The target is a ribosomal subunit interface protein from a Patescibacteria bacterium.

Target sequence: MNIYFQTKSVEINQREKNFMAHRLYLFNTFFSWDTNAYIDIERTRPSHHGDDLYYVSIKIDDPQNQYFTEEYQENIRKAFDQAYRDMFRVVRSHRNKSRNLARRAGAKIKKLLKKRR

Starting minibinder sequence: GEEEENELFLEAIRQLDEQKELFKAAVAEIEEEAREEIAASGDDDEEDEIEEEAFRLSDEVEDEWYDAVEEIRDDYWRAVVAVIDADDAQ

Predicted complex (target, then binder):
Amino acid sequence: MNIYFQTKSVEINQREKNFMAHRLYLFNTFFSWDTNAYIDIERTRPSHHGDDLYYVSIKIDDPQNQYFTEEYQENIRKAFDQAYRDMFRVVRSHRNKSRNLARRAGAKIKKLLKKRR
Amino acid sequence: GEEEENELFLEAIRQLDEQKELFKAAVAEIEEEAREEIAASGDDDEEDEIEEEAFRLSDEVEDEWYDAVEEIRDDYWRAVVAVIDADDAQ
Repeated sequence: MNIYFQTKSVEINQREKNFMAHRLYLFNTFFSWDTNAYIDIERTRPSHHGDDLYYVSIKIDDPQNQYFTEEYQENIRKAFDQAYRDMFRVVRSHRNKSRNLARRAGAKIKKLLKKRR
Repeated sequence: GEEEENELFLEAIRQLDEQKELFKAAVAEIEEEAREEIAASGDDDEEDEIEEEAFRLSDEVEDEWYDAVEEIRDDYWRAVVAVIDADDAQ
């Protein structure tokens, strides 16, 4: 998995980038091919409040599938954590859909045999 | 430090690899049992029921695998944050 960062109105040190990248890299256990992941981070300012909101988006792009999640939170770590958890649900849902499509396409269980229990 | 963070990362990888092998083995056992039951059957409706049950069991095992993966990643996240927060306190 190749991981790319884009930042707007915010500075992220290398240690923070490495931490986010490592967490996404663990996510690669569901993939067996090269993928590109894009992390966009932006500091935003609500027009009527003094507190900043932080935007984080995660895009995972492989040859057949694209996944995208995004969050706004009071700090980057929380926004990334939530976007990451959302990504896990999206990937899990897509894999479930793929199994159901294989079943409807007449996927055969002829290779399935009674096991010893 | 970074060495501690790398050790936590490599341990998480090892645990994830183990869980993936457990998942593969469990699905293989479900598939083997269904194949044996289908081979012993002569009825198309019974074979369809065996296939549906094998799908249901495999879905349950895959959901357990996702839950195990989520737990390993959450434990990793907490451990690394604790290291970072301890370093920043110095």

All structures and binding effects here are computed, and would need to be confirmed by experiment.

The first variant is Tyr76→Ile, in the binder's second helix, where the tyrosine lies against target Phe19 and Leu26. Versus the running best, which is the starting design, it is predicted to be the weaker binder. Ile76 keeps no stable contact with the target, and binder Ala12, Ile13 and Arg73 all come away from Leu26. A short, branched side chain probably cannot span this patch as the ring does.

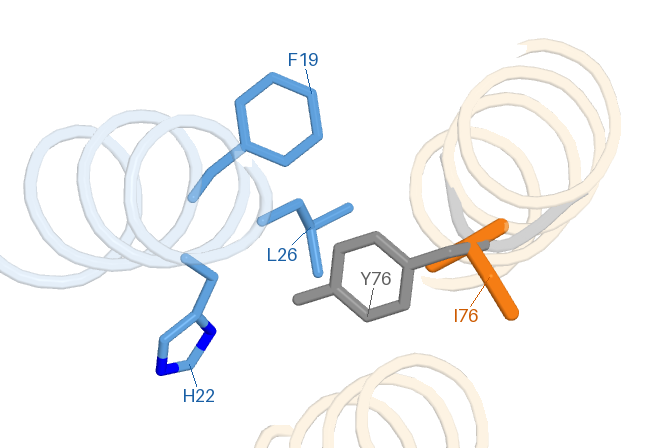
Tyr76→Ile near target Phe19, His22 and Leu26, with the old side chain in gray, the new one in orange and target residues in blue. Only one of the repeated predictions is pictured each time, with dashes for its possible hydrogen bonds; the description keeps to bonds found in a majority of the models.

Asn6→Tyr and Phe9→Glu come together in the first helix, where Asn6 grazes target His22 and Phe9 rests against His22, Tyr25 and Leu26. When they are introduced into the running best, predicted binding declines sharply. The complex cannot be modelled with confidence. Putting a charge on a largely nonpolar surface is a plausible cause, though the two substitutions cannot be separated.

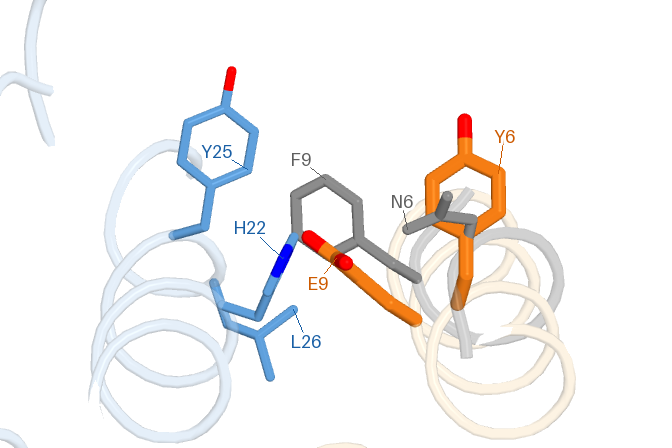
Asn6→Tyr and Phe9→Glu, with target His22, Tyr25 and Leu26.

Val81→Ile enlarges a second-helix residue that touches target Phe19 and Arg77. The substitution spares predicted affinity, and the running best stands. Ile81 keeps Phe19 and lets go of Arg77, so slightly more hydrocarbon seems to add nothing here.

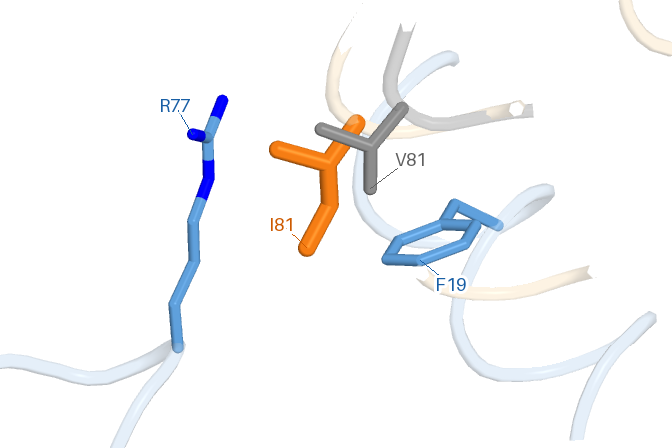
Val81→Ile, with target Phe19 and Arg77.

Glu29→Ser changes a first-helix residue that has no lasting contact with the target. It would seem to leave computed affinity about where it was, and is not carried forward. The serine makes no lasting contact either, as expected of a position outside the interface.

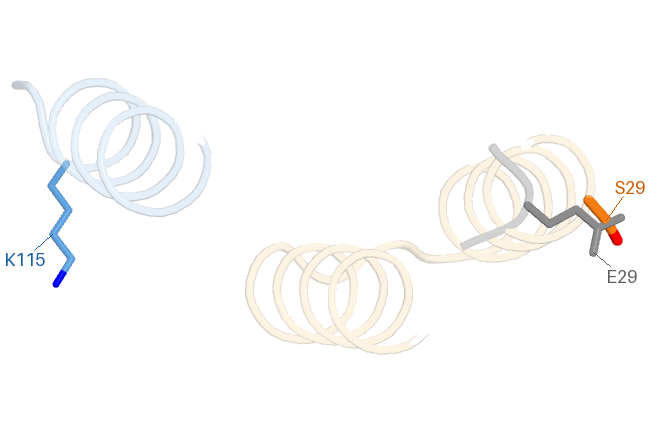
Glu29→Ser, with target Lys115.

Tyr76→Leu puts another aliphatic residue in place of the ring that meets target Phe19 and Leu26. In this model, it appears to leave the binder worse at binding the target. No reliable bound arrangement emerges, but alongside the isoleucine result it suggests that hydrophobicity alone is not enough at this position.

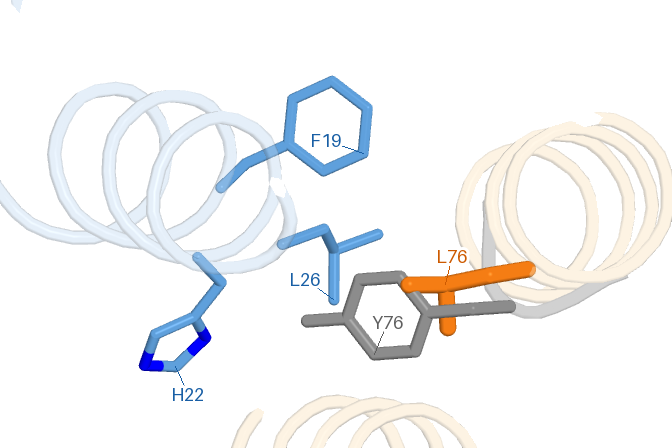
Tyr76→Leu, with target Phe19, His22 and Leu26.

Tyr76→Trp offers the same target residues, Phe19 and Leu26, a larger ring system. Versus the running best, this variant is predicted to bind more weakly. Trp76 keeps both partners and reaches target His22 and Arg23 too, while binder Trp65 picks up target Thr29. These added contacts do not explain the decline; the indole may simply be too bulky to sit comfortably.

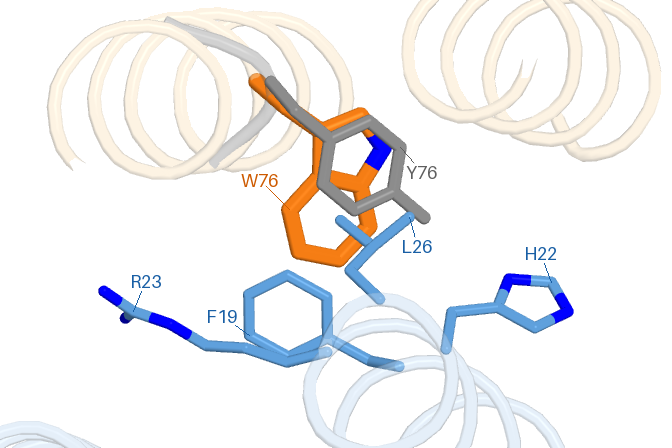
Tyr76→Trp, with target Phe19, His22, Arg23 and Leu26.

Phe9→Arg and Ala34→Gly both alter the first helix. Phe9 covers target His22, Tyr25 and Leu26, while Ala34 stays clear of the target. With both in the running best, modelled binding declines, and the binder's placement becomes uncertain. Both variants with a charge at position 9 fare poorly, suggesting a need for the nonpolar ring, but neither isolates it, and glycine could also loosen the helix.

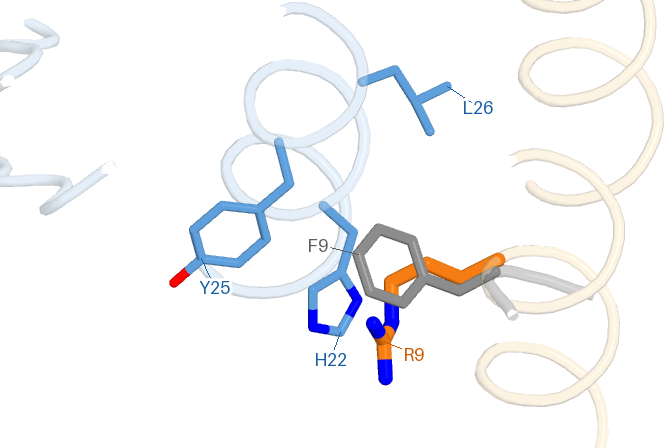
Phe9→Arg, with target His22, Tyr25 and Leu26.

Asp74→Lys and Tyr76→Arg replace an aspartate that forms salt bridges with target Arg23 and Arg85, and the ring beside Phe19 and Leu26. The pair severely compromises predicted affinity. There is no trustworthy complex to inspect, but positive charges facing an arginine-rich surface would be expected to repel it, and the aromatic contact is given up as well. Either substitution could be responsible.

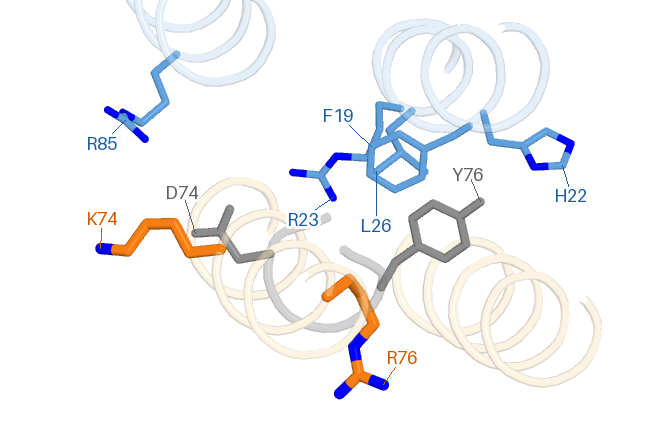
Asp74→Lys and Tyr76→Arg, with target Phe19, His22, Arg23, Leu26 and Arg85.

Asp67→Trp replaces a second-helix residue that makes a salt bridge with target Arg92. It would seem to leave computed affinity lower. The tryptophan only brushes Arg92, and binder Asp63 loses its backbone hydrogen bond with that arginine. A large ring apparently gains too little here to make up for the lost charge pairing.

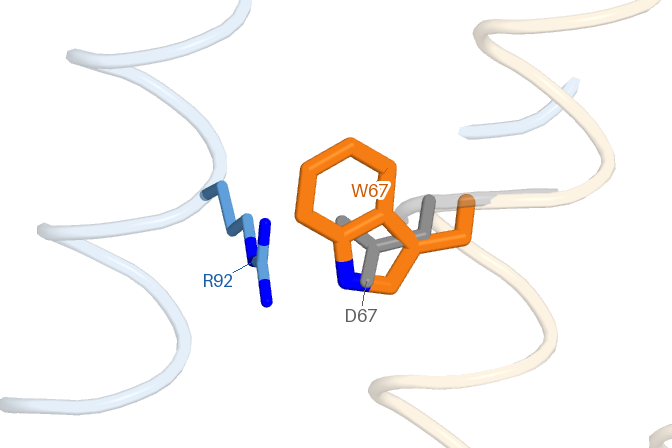
Asp67→Trp, with target Arg92.

Asp59→Asn and Val80→Ile both fall in the second helix. Asp59 pairs with target Arg99 and Arg103, and Val80 leans on Phe19. In this model, the variant appears no better or worse at binding, so the running best is unchanged. Asn59 hydrogen-bonds to Arg99, Ile80 only skims Phe19, and binder Phe55 gains target Asn100. These salt bridges may be dispensable when a polar contact remains, although opposing effects could be cancelling.

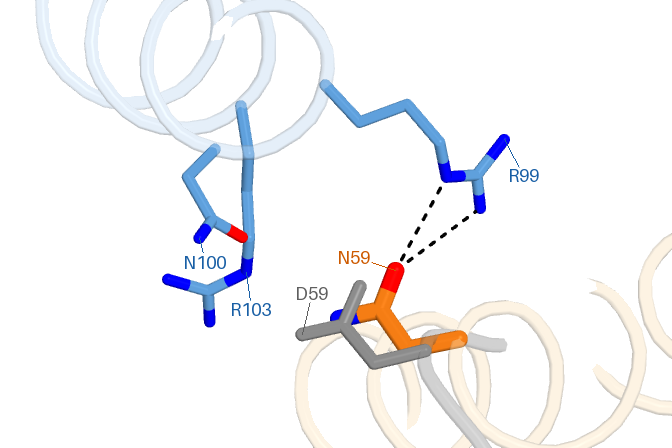
Asp59→Asn, with target Arg99, Asn100 and Arg103.

Val80→Phe puts a ring where the valine meets target Phe19. Versus the running best, it is predicted to be the weaker binder. Phe80 still touches Phe19, but binder Arg73 loses target Phe27, Phe88 and its hydrogen bond to Tyr84, and ends up near the like charges of Arg23 and Arg85. The extra bulk probably shifts how the helix sits.

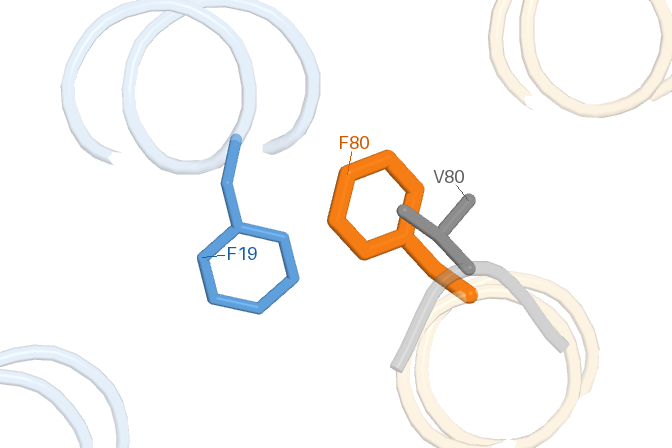
Val80→Phe, with target Phe19.

Phe23→Trp enlarges a first-helix residue with no persistent target contact. When it is introduced, predicted binding improves, and this variant becomes the running best. Trp23 makes only glancing contact with target Arg95, but binder Trp65 now lies against that arginine, while Val81 slips off target Phe19. The benefit may be indirect, with the larger ring positioning Trp65, though the contacts do not settle this.

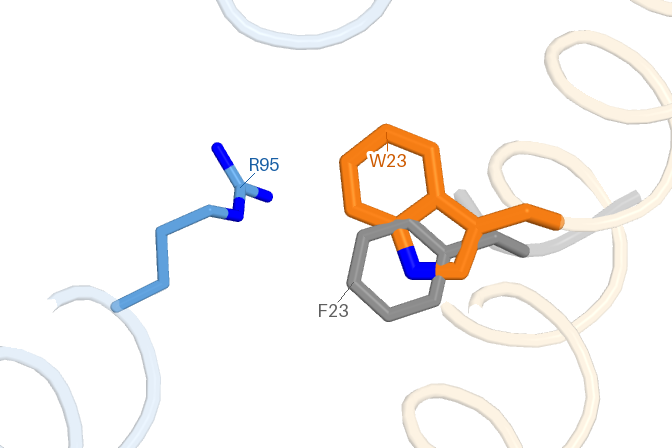
Phe23→Trp, with target Arg95.

Val81→Arg changes a residue that now touches just Arg77 of the target. The substitution boosts predicted affinity and is carried forward with Trp23. Arg81 forms a salt bridge with target Glu16 and lies along Phe19 and Arg77, and binder Tyr76 regains Phe19. Reaching an acidic partner, which neither valine nor isoleucine can do, seems to outweigh the nearby positive charges of target Arg23 and Arg77 and the loss of binder Asp67's salt bridge.

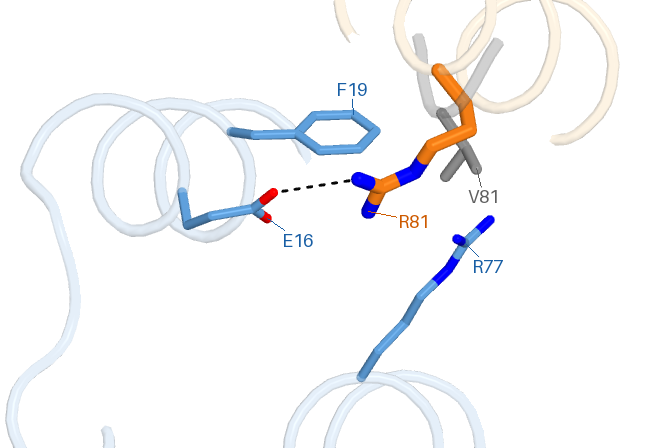
Val81→Arg, with target Glu16, Phe19 and Arg77.

Ile13→Glu and Val69→Ala alter one residue in each helix. Ile13 lightly touches target Leu26, and Val69 nestles against Thr29, Phe30 and Phe88. Together they would seem to leave computed affinity much lower. Ala69 no longer holds any of those contacts, Glu13 just grazes target Tyr25 and Leu26, and binder Trp65 leaves target Arg95. A gap at one site and a charge beside nonpolar residues at the other could both contribute.

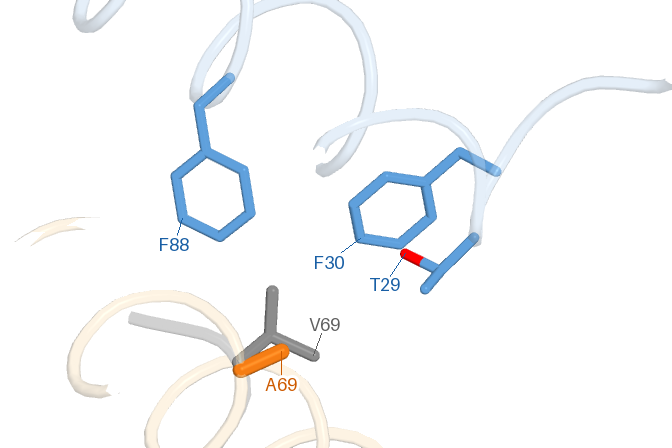
Val69→Ala, with target Thr29, Phe30 and Phe88.

Glu5→Gly removes a side chain near the start of the first helix that lies against target Arg15 and forms a salt bridge with it. In this model, the binder appears worse at binding the target. Gly5 has no lasting contact, and the bridge from binder Arg81 to target Glu16 also disappears. The glutamate probably helps anchor this end of the interface, and glycine may fray the helix as well.

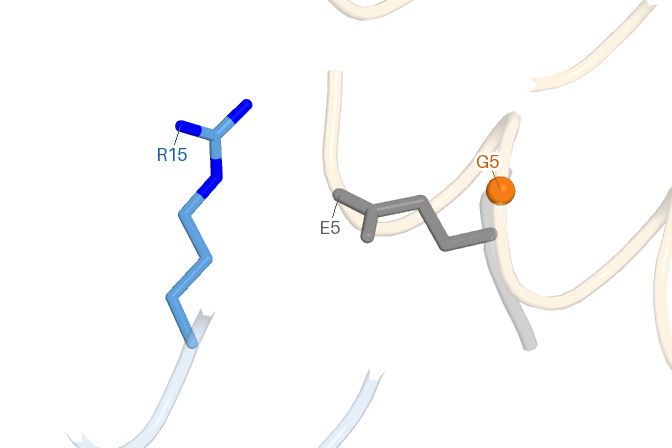
Glu5→Gly, with target Arg15.

Arg73→Leu and Tyr76→Phe sit a turn apart in the second helix. Arg73 touches target Tyr84 and is close to the like-charged Arg85, while Tyr76 meets Phe19 and Leu26. This variant is predicted to be the stronger binder, and it becomes the running best. Leu73 tucks against target Leu26, Phe27 and Phe88, and Phe76 contacts Phe19, His22, Arg23 and Leu26. Removing a repelled charge and a hydroxyl, while keeping a six-membered ring, plausibly suits this hydrophobic patch, though neither substitution can be credited alone.

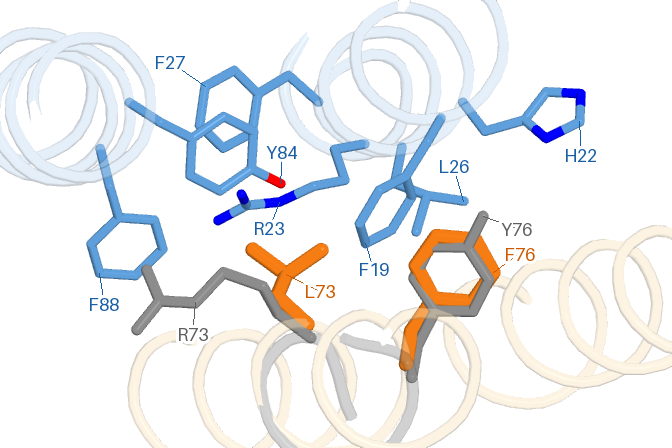
Arg73→Leu and Tyr76→Phe, with target Phe19, His22, Arg23, Leu26, Phe27, Tyr84 and Phe88.

Ile84→Glu changes a residue late in the second helix that rests on target Arg15 and Phe19. The substitution badly compromises predicted affinity. Glu84 forms a salt bridge with target Arg77 but gives up both earlier contacts, and binder Arg81 loses target Glu16 and Phe19. The new charge pair apparently cannot replace the nonpolar cover over Phe19.

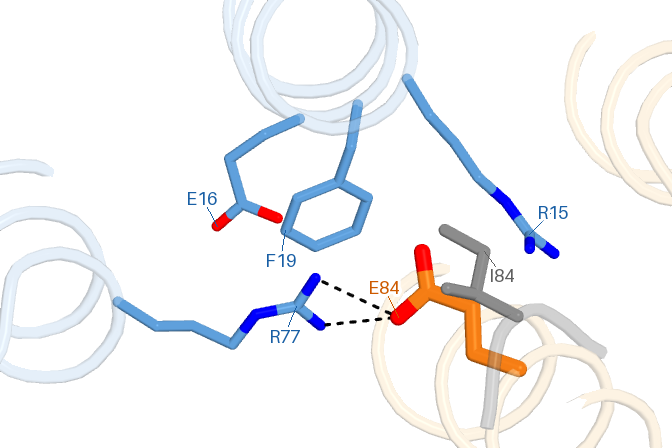
Ile84→Glu, with target Arg15, Glu16, Phe19 and Arg77.

The best design overall carries Phe23→Trp, Arg73→Leu, Tyr76→Phe and Val81→Arg. It is predicted to bind far better than the starting design, and its interface is modelled with confidence.

Final sequence: GEEEENELFLEAIRQLDEQKELWKAAVAEIEEEAREEIAASGDDDEEDEIEEEAFRLSDEVEDEWYDAVEEILDDFWRAVRAVIDADDAQ

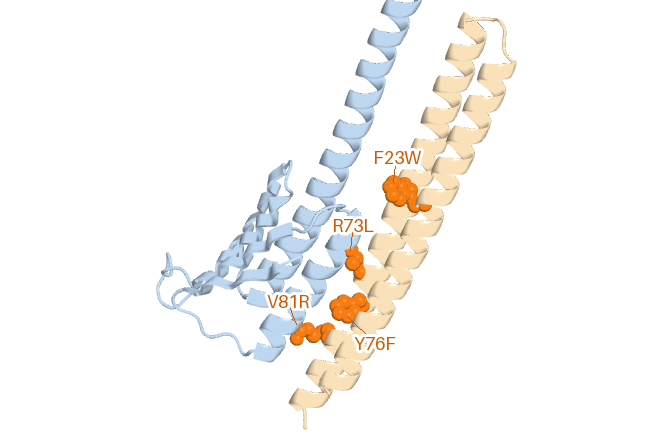
The final complex, with the target in pale blue, the binder in pale orange and the side chains that differ from the start as orange spheres.

Against this target, the predictions favor a well-fitted nonpolar surface over target Phe19, Leu26, Phe27, Phe30 and Phe88. On the binder, that means a six-membered aromatic ring at 76, best as phenylalanine paired with leucine at 73, a compact side chain at 80 and isoleucine at 84. Phe9 and Val69 also look worth keeping, although they were changed only alongside other residues. Tryptophan is favored at 23, at the fringe near target Arg95.

Around this core, the predictions favor charges matched to their neighbors: acidic binder residues at 5 and 67, near target Arg15 and Arg92, and arginine at 81 to reach target Glu16. Position 59 appears to tolerate a neutral polar residue. They disfavor charges on the hydrophobic patch, an aliphatic residue or tryptophan at 76, a bulky ring at 80, and added positive charge facing the target's arginines with no acidic partner in reach.